# Side-chain replacements in a minibinder against DinB

The target was the bacterial damage-inducible protein DinB.

Target sequence: MIYWQNQIKMTELIEVWQIHNRINLFLLEAAKDNLADVSASKGRTVGAQFAHMHSVRLAWLGQAKLDLPAKISKADYLNSELLKTSLIASGEVVKKTLISSLESGKNLARFKPSIIAFIAYLISHESHHRGQITLALKQSGHKLDQKTSYALHDWAKQ

Starting binder sequence: GKIRIFSNRAELKREMEKALKEAGAKPALELVEDVDVDDDDDLETYYIVMQILESLGAPRFVYV

Backbone model:
């Protein structure tokens, strides 16, 4: 009985996470030739922004006692395939941490106040960095076209 | 909780690294080790690691 109720909520939370991460990967594909772009204020390149998303996931997931994918070194911040495979791999560990937390009743990420808040935090944090990425692309003369820009927000189609 | 206040980025980095090593928090340690103390963008990384340290039971680190 409790297991079936947890499976319903778990399925919806997994879907939310997976839609979000597919949007990350969609943006990465659109930006793959422009990973060195920076905003007018300089700072992190587009590639560094994607690597930062991955590194923050790893830093929190270290609590969960699951196998972690490797960090992305600074030398690889312009490697679109490594960024892609890394975000997929750390995204799978987020999914596993969510499942294990819901099944055990323990918040394995140790993120207050809950594992649900942890998922929301990662989505919020990475959406913030997608905003910085689109700004850097625009300010570097690589503005996303209208179709691509719309697709970033179209959760029903991702 | 206890609070530790810092106004020097290099001292903050060293003390966060020490606390993360003591906690065995390797991925968070790797994140803070990559911080450039002269890069304002890396201040975000400090705030993230402060939250992780607090979740591990460390005192709250504050940068002023």

All structures and binding effects described here were predicted, and none was measured.

## Trial 1: Asp34 to Gln, Glu44 to Val

Replacing binder Asp34 with Gln and Glu44 with Val greatly weakened predicted binding relative to the starting design, the initial reference. Asp34, in helix 2, had formed a salt bridge with target Lys71, whereas Gln only grazed that area. Glu44, in helix 3, had paired with target Arg44 and hydrogen-bonded to His52, His125 and His129, which nonpolar Val could not do. Either loss could have been costly.

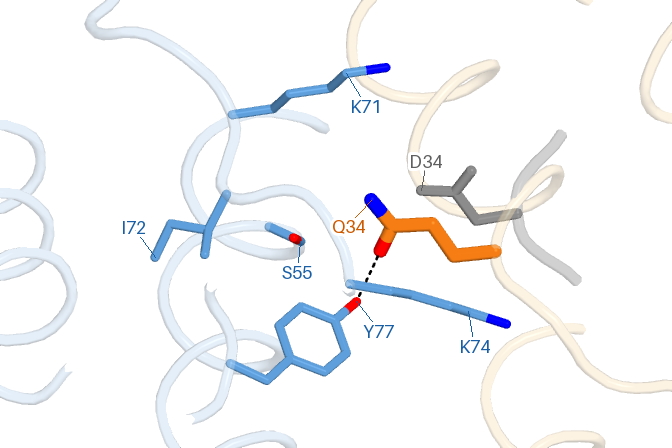
Binder Asp34 (gray, old) to Gln (orange, new), with target residues including Lys71 and Lys74 in blue. Dashes in these pictures mark polar contacts in a single prediction; a bond that most other predictions lack is treated as absent in the text.

## Trial 2: Asp42 to Leu, Glu44 to Asp

The variant carrying Asp42 to Leu and Glu44 to Asp showed a loss in predicted affinity. Leu42 gave up only a faint contact with target Arg44. Asp44 kept the salt bridge to that arginine but lost the histidine hydrogen bonds, suggesting that a carboxylate on a shorter arm could not reach them.

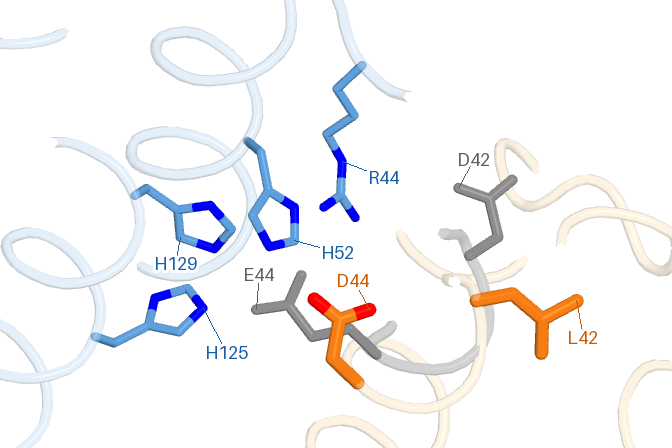
Glu44 to Asp and Asp42 to Leu, with target Arg44, His52, His125 and His129.

## Trial 3: Asp42 to Trp, Ser55 to Tyr

With binder Asp42 changed to Trp and Ser55 to Tyr, modelled engagement of the target waned. Trp42 found no lasting contact. Tyr55 lay against target Gln63, Ala109 and Arg110, but the backbone hydrogen bond to Arg110 disappeared. Neither the added bulk nor a new salt bridge from binder Glu54 to Arg110 apparently compensated.

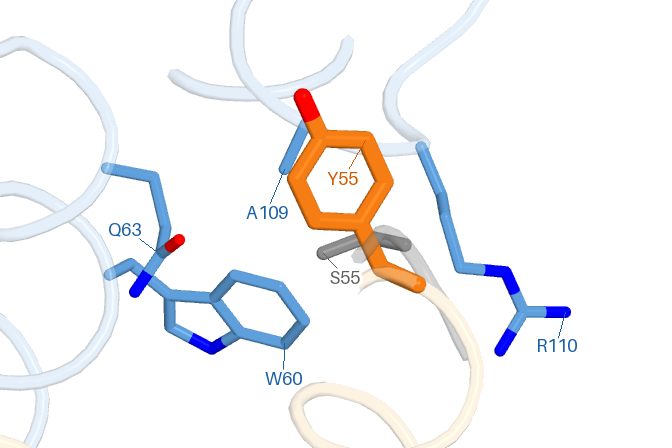
Binder Ser55 to Tyr, with target Trp60, Gln63, Ala109 and Arg110.

## Trial 4: Leu31 to Met, Asp39 to Glu

Between the reference and the variant with Leu31 to Met and Asp39 to Glu, the better predicted binder was the variant, which became the new reference. Met31 kept leucine's contacts with target Ser55 and Val56, though not Ala59. In a binder loop, the longer Glu39 reached target Gly43, where Asp had made no stable contact.

Elsewhere, binder Gln51 and Glu54 engaged target Arg110 and binder Ser55 hydrogen-bonded to target Gln63, while binder Pro27 left target Leu68. The benefit may have come from this wider adjustment, and neither replacement could be credited alone.

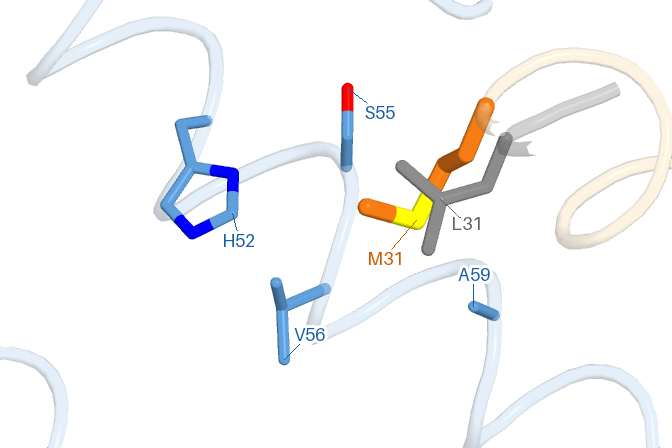
Leu31 to Met, with target His52, Ser55, Val56 and Ala59.

## Trial 5: Glu30 to Phe, Ile52 to Val

Glu30 to Phe with Ile52 to Val sharply weakened predicted binding. Glu30 had rested against target Lys71, and Ile52 against target Ala59 and Trp60. The variant could not be placed reliably, so its contacts were unknown. Removing an acid beside a lysine and shrinking a hydrophobic contact were both plausible causes.

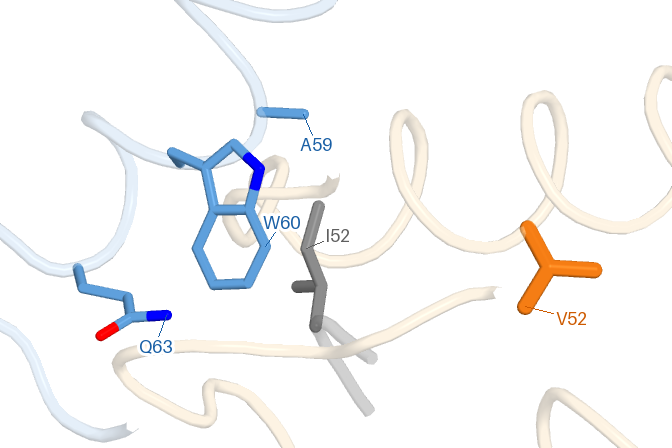
Ile52 to Val, laid onto the earlier design's pose, with target Ala59, Trp60 and Gln63.

## Trial 6: Glu39 to Phe, Glu44 to Met

The variant combining Glu39 to Phe and Glu44 to Met suffered a large loss in computed affinity. Phe39 touched target Arg44 as well as Gly43, while binder Asp41 stopped packing against that arginine. Met44 kept none of glutamate's contacts despite its similar length, suggesting that reach without polar chemistry was insufficient.

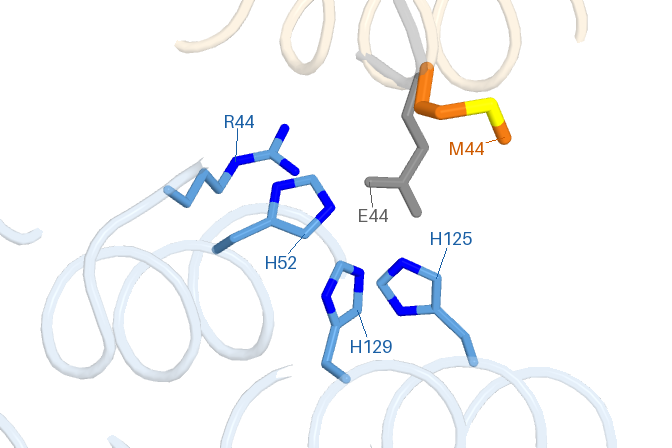
Glu44 to Met, with target Arg44, His52, His125 and His129.

## Trial 7: Pro27 to Ala, Glu54 to Arg

After Pro27 to Ala and Glu54 to Arg, predicted engagement persisted essentially unchanged, and the reference stayed. Ala27 met target Leu58 as proline had. Arg54 could not keep the salt bridge to target Arg110, and binder Gln51 also left that residue, so these contacts appeared dispensable.

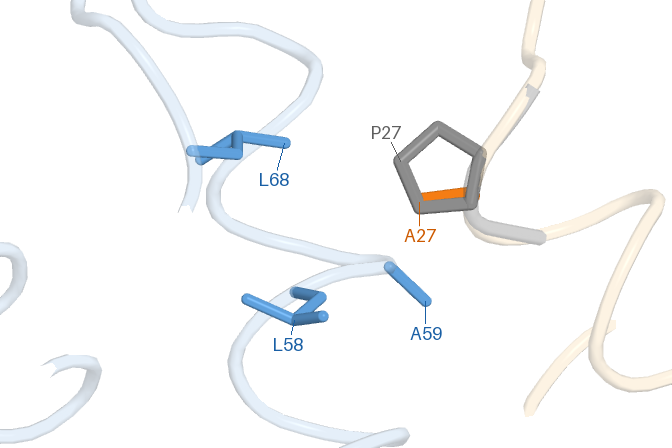
Pro27 to Ala, with target Leu58, Ala59 and Leu68.

## Trial 8: Asp38 to Glu, Glu54 to Arg

Of the reference and the variant with Asp38 to Glu and Glu54 to Arg, neither was predicted to bind clearly better. Binder loop position 38 made no lasting target contact with either acid. The salt bridge from position 54 to target Arg110 again vanished at no evident cost, perhaps because water competes well for such charges.

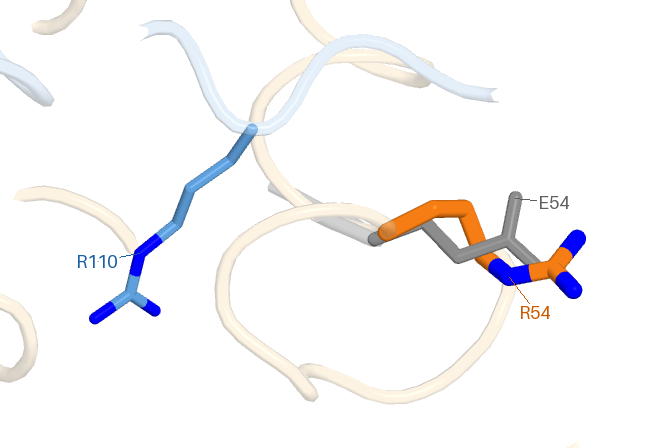
Glu54 to Arg, with target Arg110.

## Trial 9: Met31 to Ala, Ile48 to Asn

Met31 to Ala together with Ile48 to Asn left predicted binding much weaker. Ala31 lost target Val56 and only brushed target Ser55. Asn48 still met Val56, but exchanged packing against target His125 for a hydrogen bond to Tyr121. Both replacements removed hydrophobic surface near Val56, which the new bond probably could not repay.

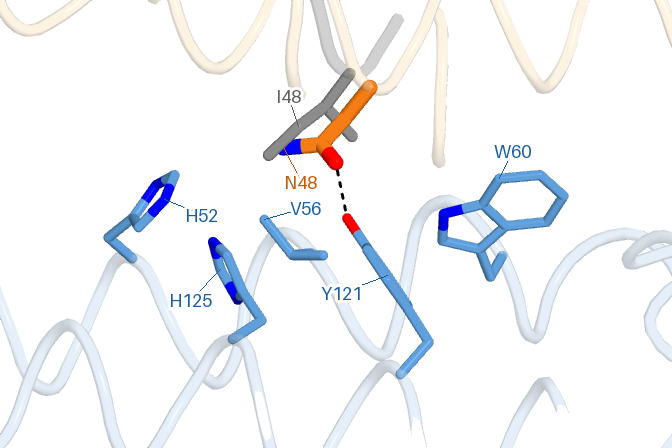
Ile48 to Asn, with target Val56, Tyr121 and His125.

## Trial 10: Glu54 to Arg, Phe61 to Tyr

The variant with Glu54 to Arg and Phe61 to Tyr showed no appreciable change in predicted affinity and was not kept. Position 61, on a binder strand, engaged the target with neither ring. Target Arg110 lost its contacts with binder positions 51 and 54 but gained a backbone hydrogen bond from binder Ser55.

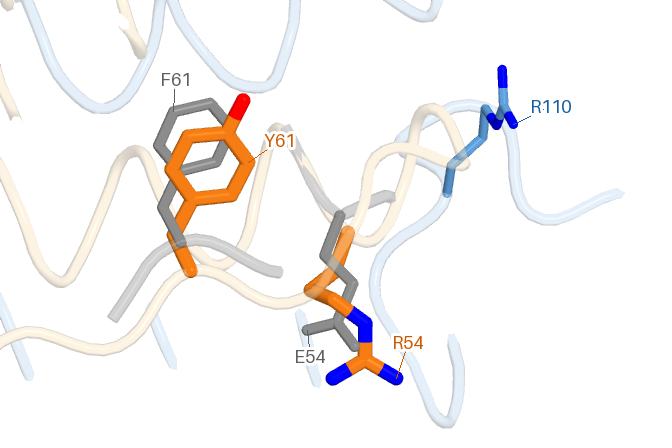
Glu54 to Arg and Phe61 to Tyr, with target Arg110.

## Trial 11: Pro27 to Ala, Tyr46 to Leu

With Pro27 to Ala and Tyr46 to Leu, modelled engagement held about level, leaving the reference in place. Alanine again preserved the contact with target Leu58, so the proline ring seemed unnecessary. Binder position 46, although in helix 3, had no stable target partner before or after.

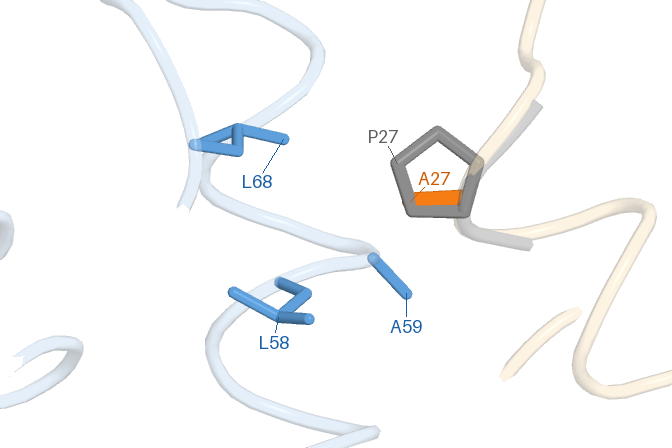
Pro27 to Ala, with target Leu58, Ala59 and Leu68.

## Trial 12: Met31 to Tyr, Glu54 to Val

Set against the variant with Met31 to Tyr and Glu54 to Val, the reference was the better predicted binder. Tyr31 retained target Ser55 and Val56 and added Ala59, but binder Pro27, Glu30 and Asp34 lost packing against target Leu58, Lys71 and Lys74, respectively. The bulky ring may have displaced helix 2. Val54 lost the salt bridge to target Arg110, a loss tolerated earlier.

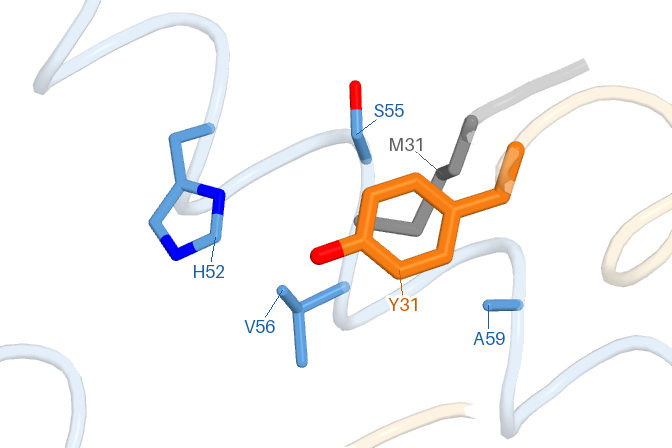
Met31 to Tyr, with target His52, Ser55, Val56 and Ala59.

## Trial 13: Met31 to Gly, Glu54 to Arg

Met31 to Gly with Glu54 to Arg severely weakened computed binding. Neither new residue held a target contact, and binder Asp41 lost its hold on target Arg44. Since Arg54 had been tolerated repeatedly, glycine was the likelier cause: it removed the side chain covering target Ser55 and Val56 and may have loosened the helix.

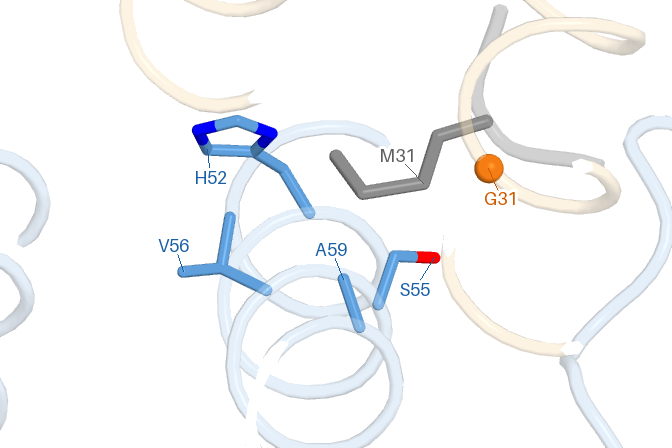
Met31 to Gly, with target His52, Ser55, Val56 and Ala59.

## Trial 14: Glu44 to Gln, Ser55 to Tyr

The binder carrying Glu44 to Gln and Ser55 to Tyr showed a large drop in predicted affinity. Gln44 hydrogen-bonded to target Arg44, His52, His125 and His129 but, being neutral, formed no salt bridge. Tyr55 traded target Gln63 and Arg110 for Trp60, Phe111 and Lys112. The missing charge probably mattered, although Tyr55 had also accompanied the setback in trial 3.

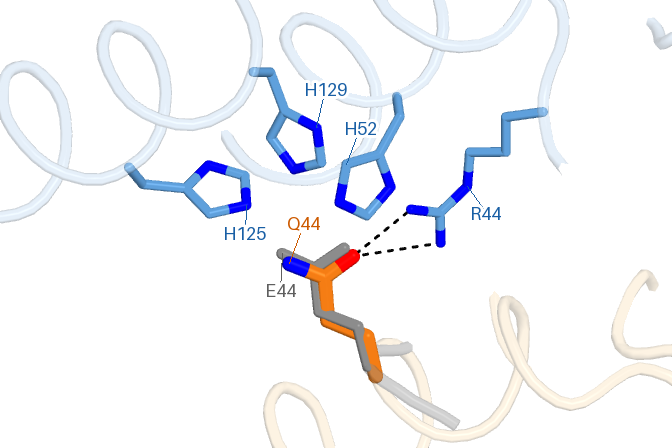
Glu44 to Gln, with target Arg44, His52, His125 and His129.

## Trial 15: Met31 to Glu, Glu44 to Ala

After Met31 to Glu and Glu44 to Ala, predicted engagement fell steeply. No trustworthy model of the complex emerged, so only the old contacts offered clues. Glu31 would have brought a charge beside hydrophobic target Val56, and Ala44 lacked the carboxylate that had held target Arg44 and the histidines.

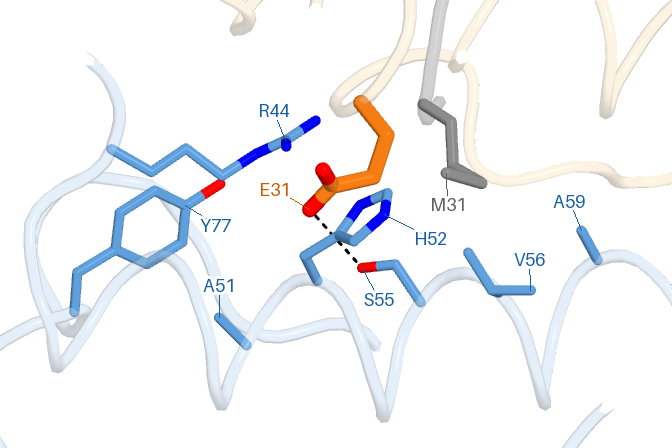
Met31 to Glu, with target residues including Ser55, Val56 and Ala59.

## Trial 16: Asp41 to Ser, Ile52 to Val

Between the reference and the variant with Asp41 to Ser and Ile52 to Val, the binding prediction favored the reference. Asp41 had hydrogen-bonded with target Arg44, whereas Ser41 merely skimmed it, and a salt bridge from binder Asp42 to that arginine also disappeared. The smaller Val52 kept target Trp60 but lost Ala59. Both ends of helix 3 thus seemed less well anchored.

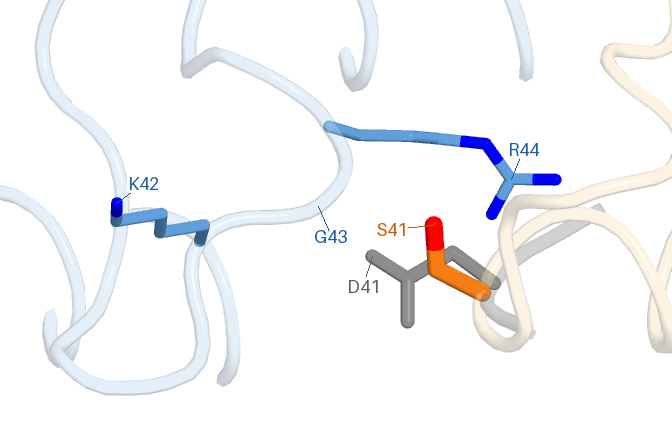
Asp41 to Ser, with target Lys42, Gly43 and Arg44.

## Trial 17: Val32 to Leu, Glu54 to Arg

Val32 to Leu with Glu54 to Arg improved predicted binding, and this variant became the reference. Neither new residue made a lasting target contact, and the salt bridge to target Arg110 was lost. However, binder Pro27 regained target Leu68, and binder Ala28 and Met31 settled against target Ala59. Because earlier Arg54 variants had shown no gain, Leu32 may have helped by adjusting how helix 2 sat, though it was never tested alone.

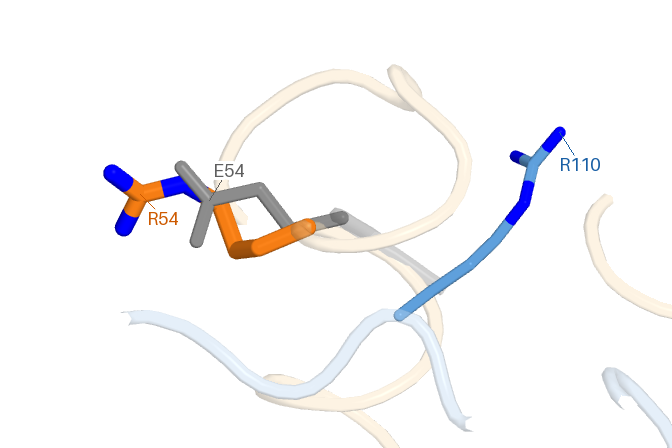
Glu54 to Arg, with target Arg110.

## Trial 18: Asp42 to Asn, Ile48 to Leu

The variant with Asp42 to Asn and Ile48 to Leu showed a large loss in expected affinity against the new reference. Neutral Asn42 lost the salt bridge to target Arg44, and binder Asp41 lost part of its contact there. Ile48 had nestled against target Val56 and His125, which Leu48 only grazed. The two side chains are isomers, so shape appeared to matter alongside hydrophobicity.

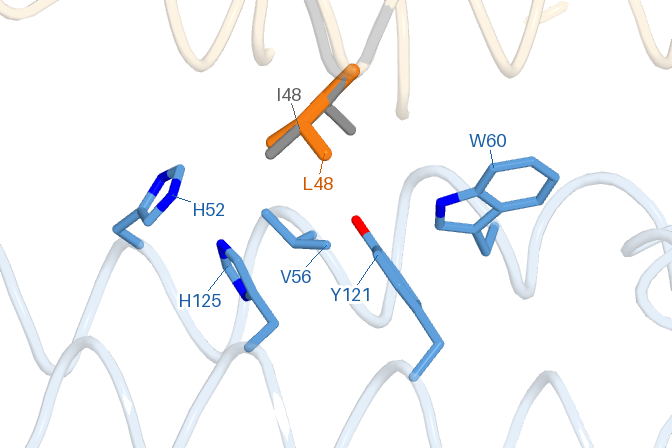
Ile48 to Leu, with target His52, Val56, Tyr121 and His125.

## Trial 19: Ala28 to Leu, Glu39 to Gln

With Ala28 to Leu and Glu39 to Gln, modelled engagement waned greatly. Leu28 still met target Ala59, but binder Pro27 lost target Leu68 and binder Ile48 lost target Val56, as though the larger side chain had propped the surfaces apart. Gln39 may also have contributed, since it scarcely reached target Gly43 and nearby binder Asp41 stopped packing against target Arg44.

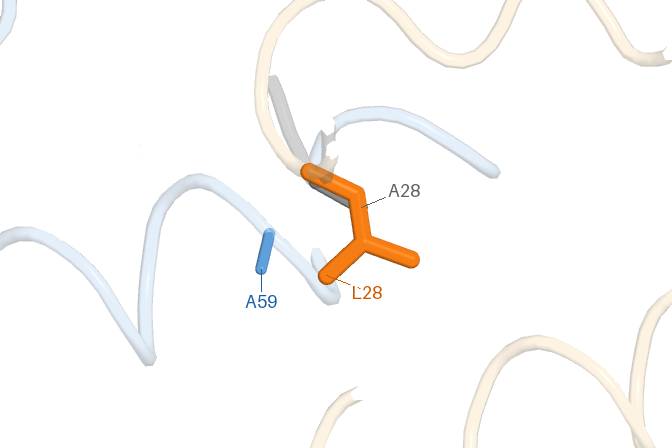
Ala28 to Leu, with target Ala59.

## The resulting design

The best design overall came from trial 17 and carried Leu31 to Met, Val32 to Leu, Asp39 to Glu and Glu54 to Arg. It was predicted to bind far better than the starting design, with a confidently modelled interface.

Final binder sequence: GKIRIFSNRAELKREMEKALKEAGAKPALEMLEDVDVDEDDDLETYYIVMQILRSLGAPRFVYV

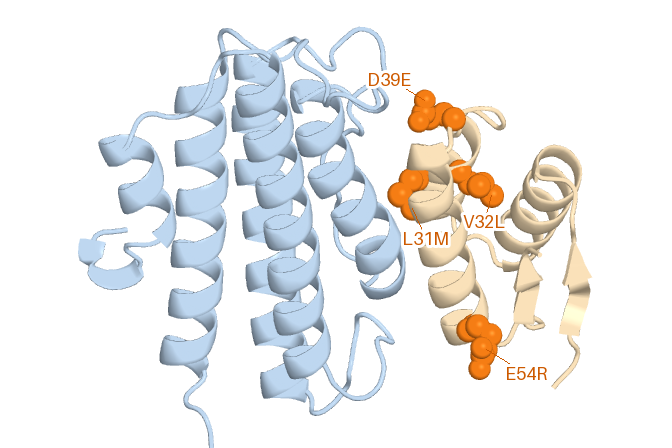
The whole final complex, with the target pale blue, the binder pale orange and side chains that differ from the start as orange spheres.

## What DinB wants from a binder

The predictions favored an acidic patch facing target Arg44. At its center, binder Glu44 combined a negative charge with the reach to meet target His52, His125 and His129. Every variant that replaced it fared worse, although each carried a second replacement. Binder Glu39, Asp41, Asp42 and Thr45 supported it around target Gly43 and Arg44, while binder Asp34 paired with target Lys71.

They also favored closely fitted hydrophobic side chains over target Val56, Ala59 and Trp60: a small Ala at binder position 28, a flexible Met at 31, and Ile at 48 and 52, possibly helped indirectly by Leu32. Binder positions 27, 38, 46 and 61 tolerated the replacements tried, and the salt bridge from position 54 to target Arg110 appeared optional.

On these predictions, the changes to avoid were shortening or neutralizing binder Glu44, stripping its neighboring acids, adding bulk at binder positions 28 or 55, making position 31 tiny, charged or aromatic, and reshaping the isoleucines at 48 and 52.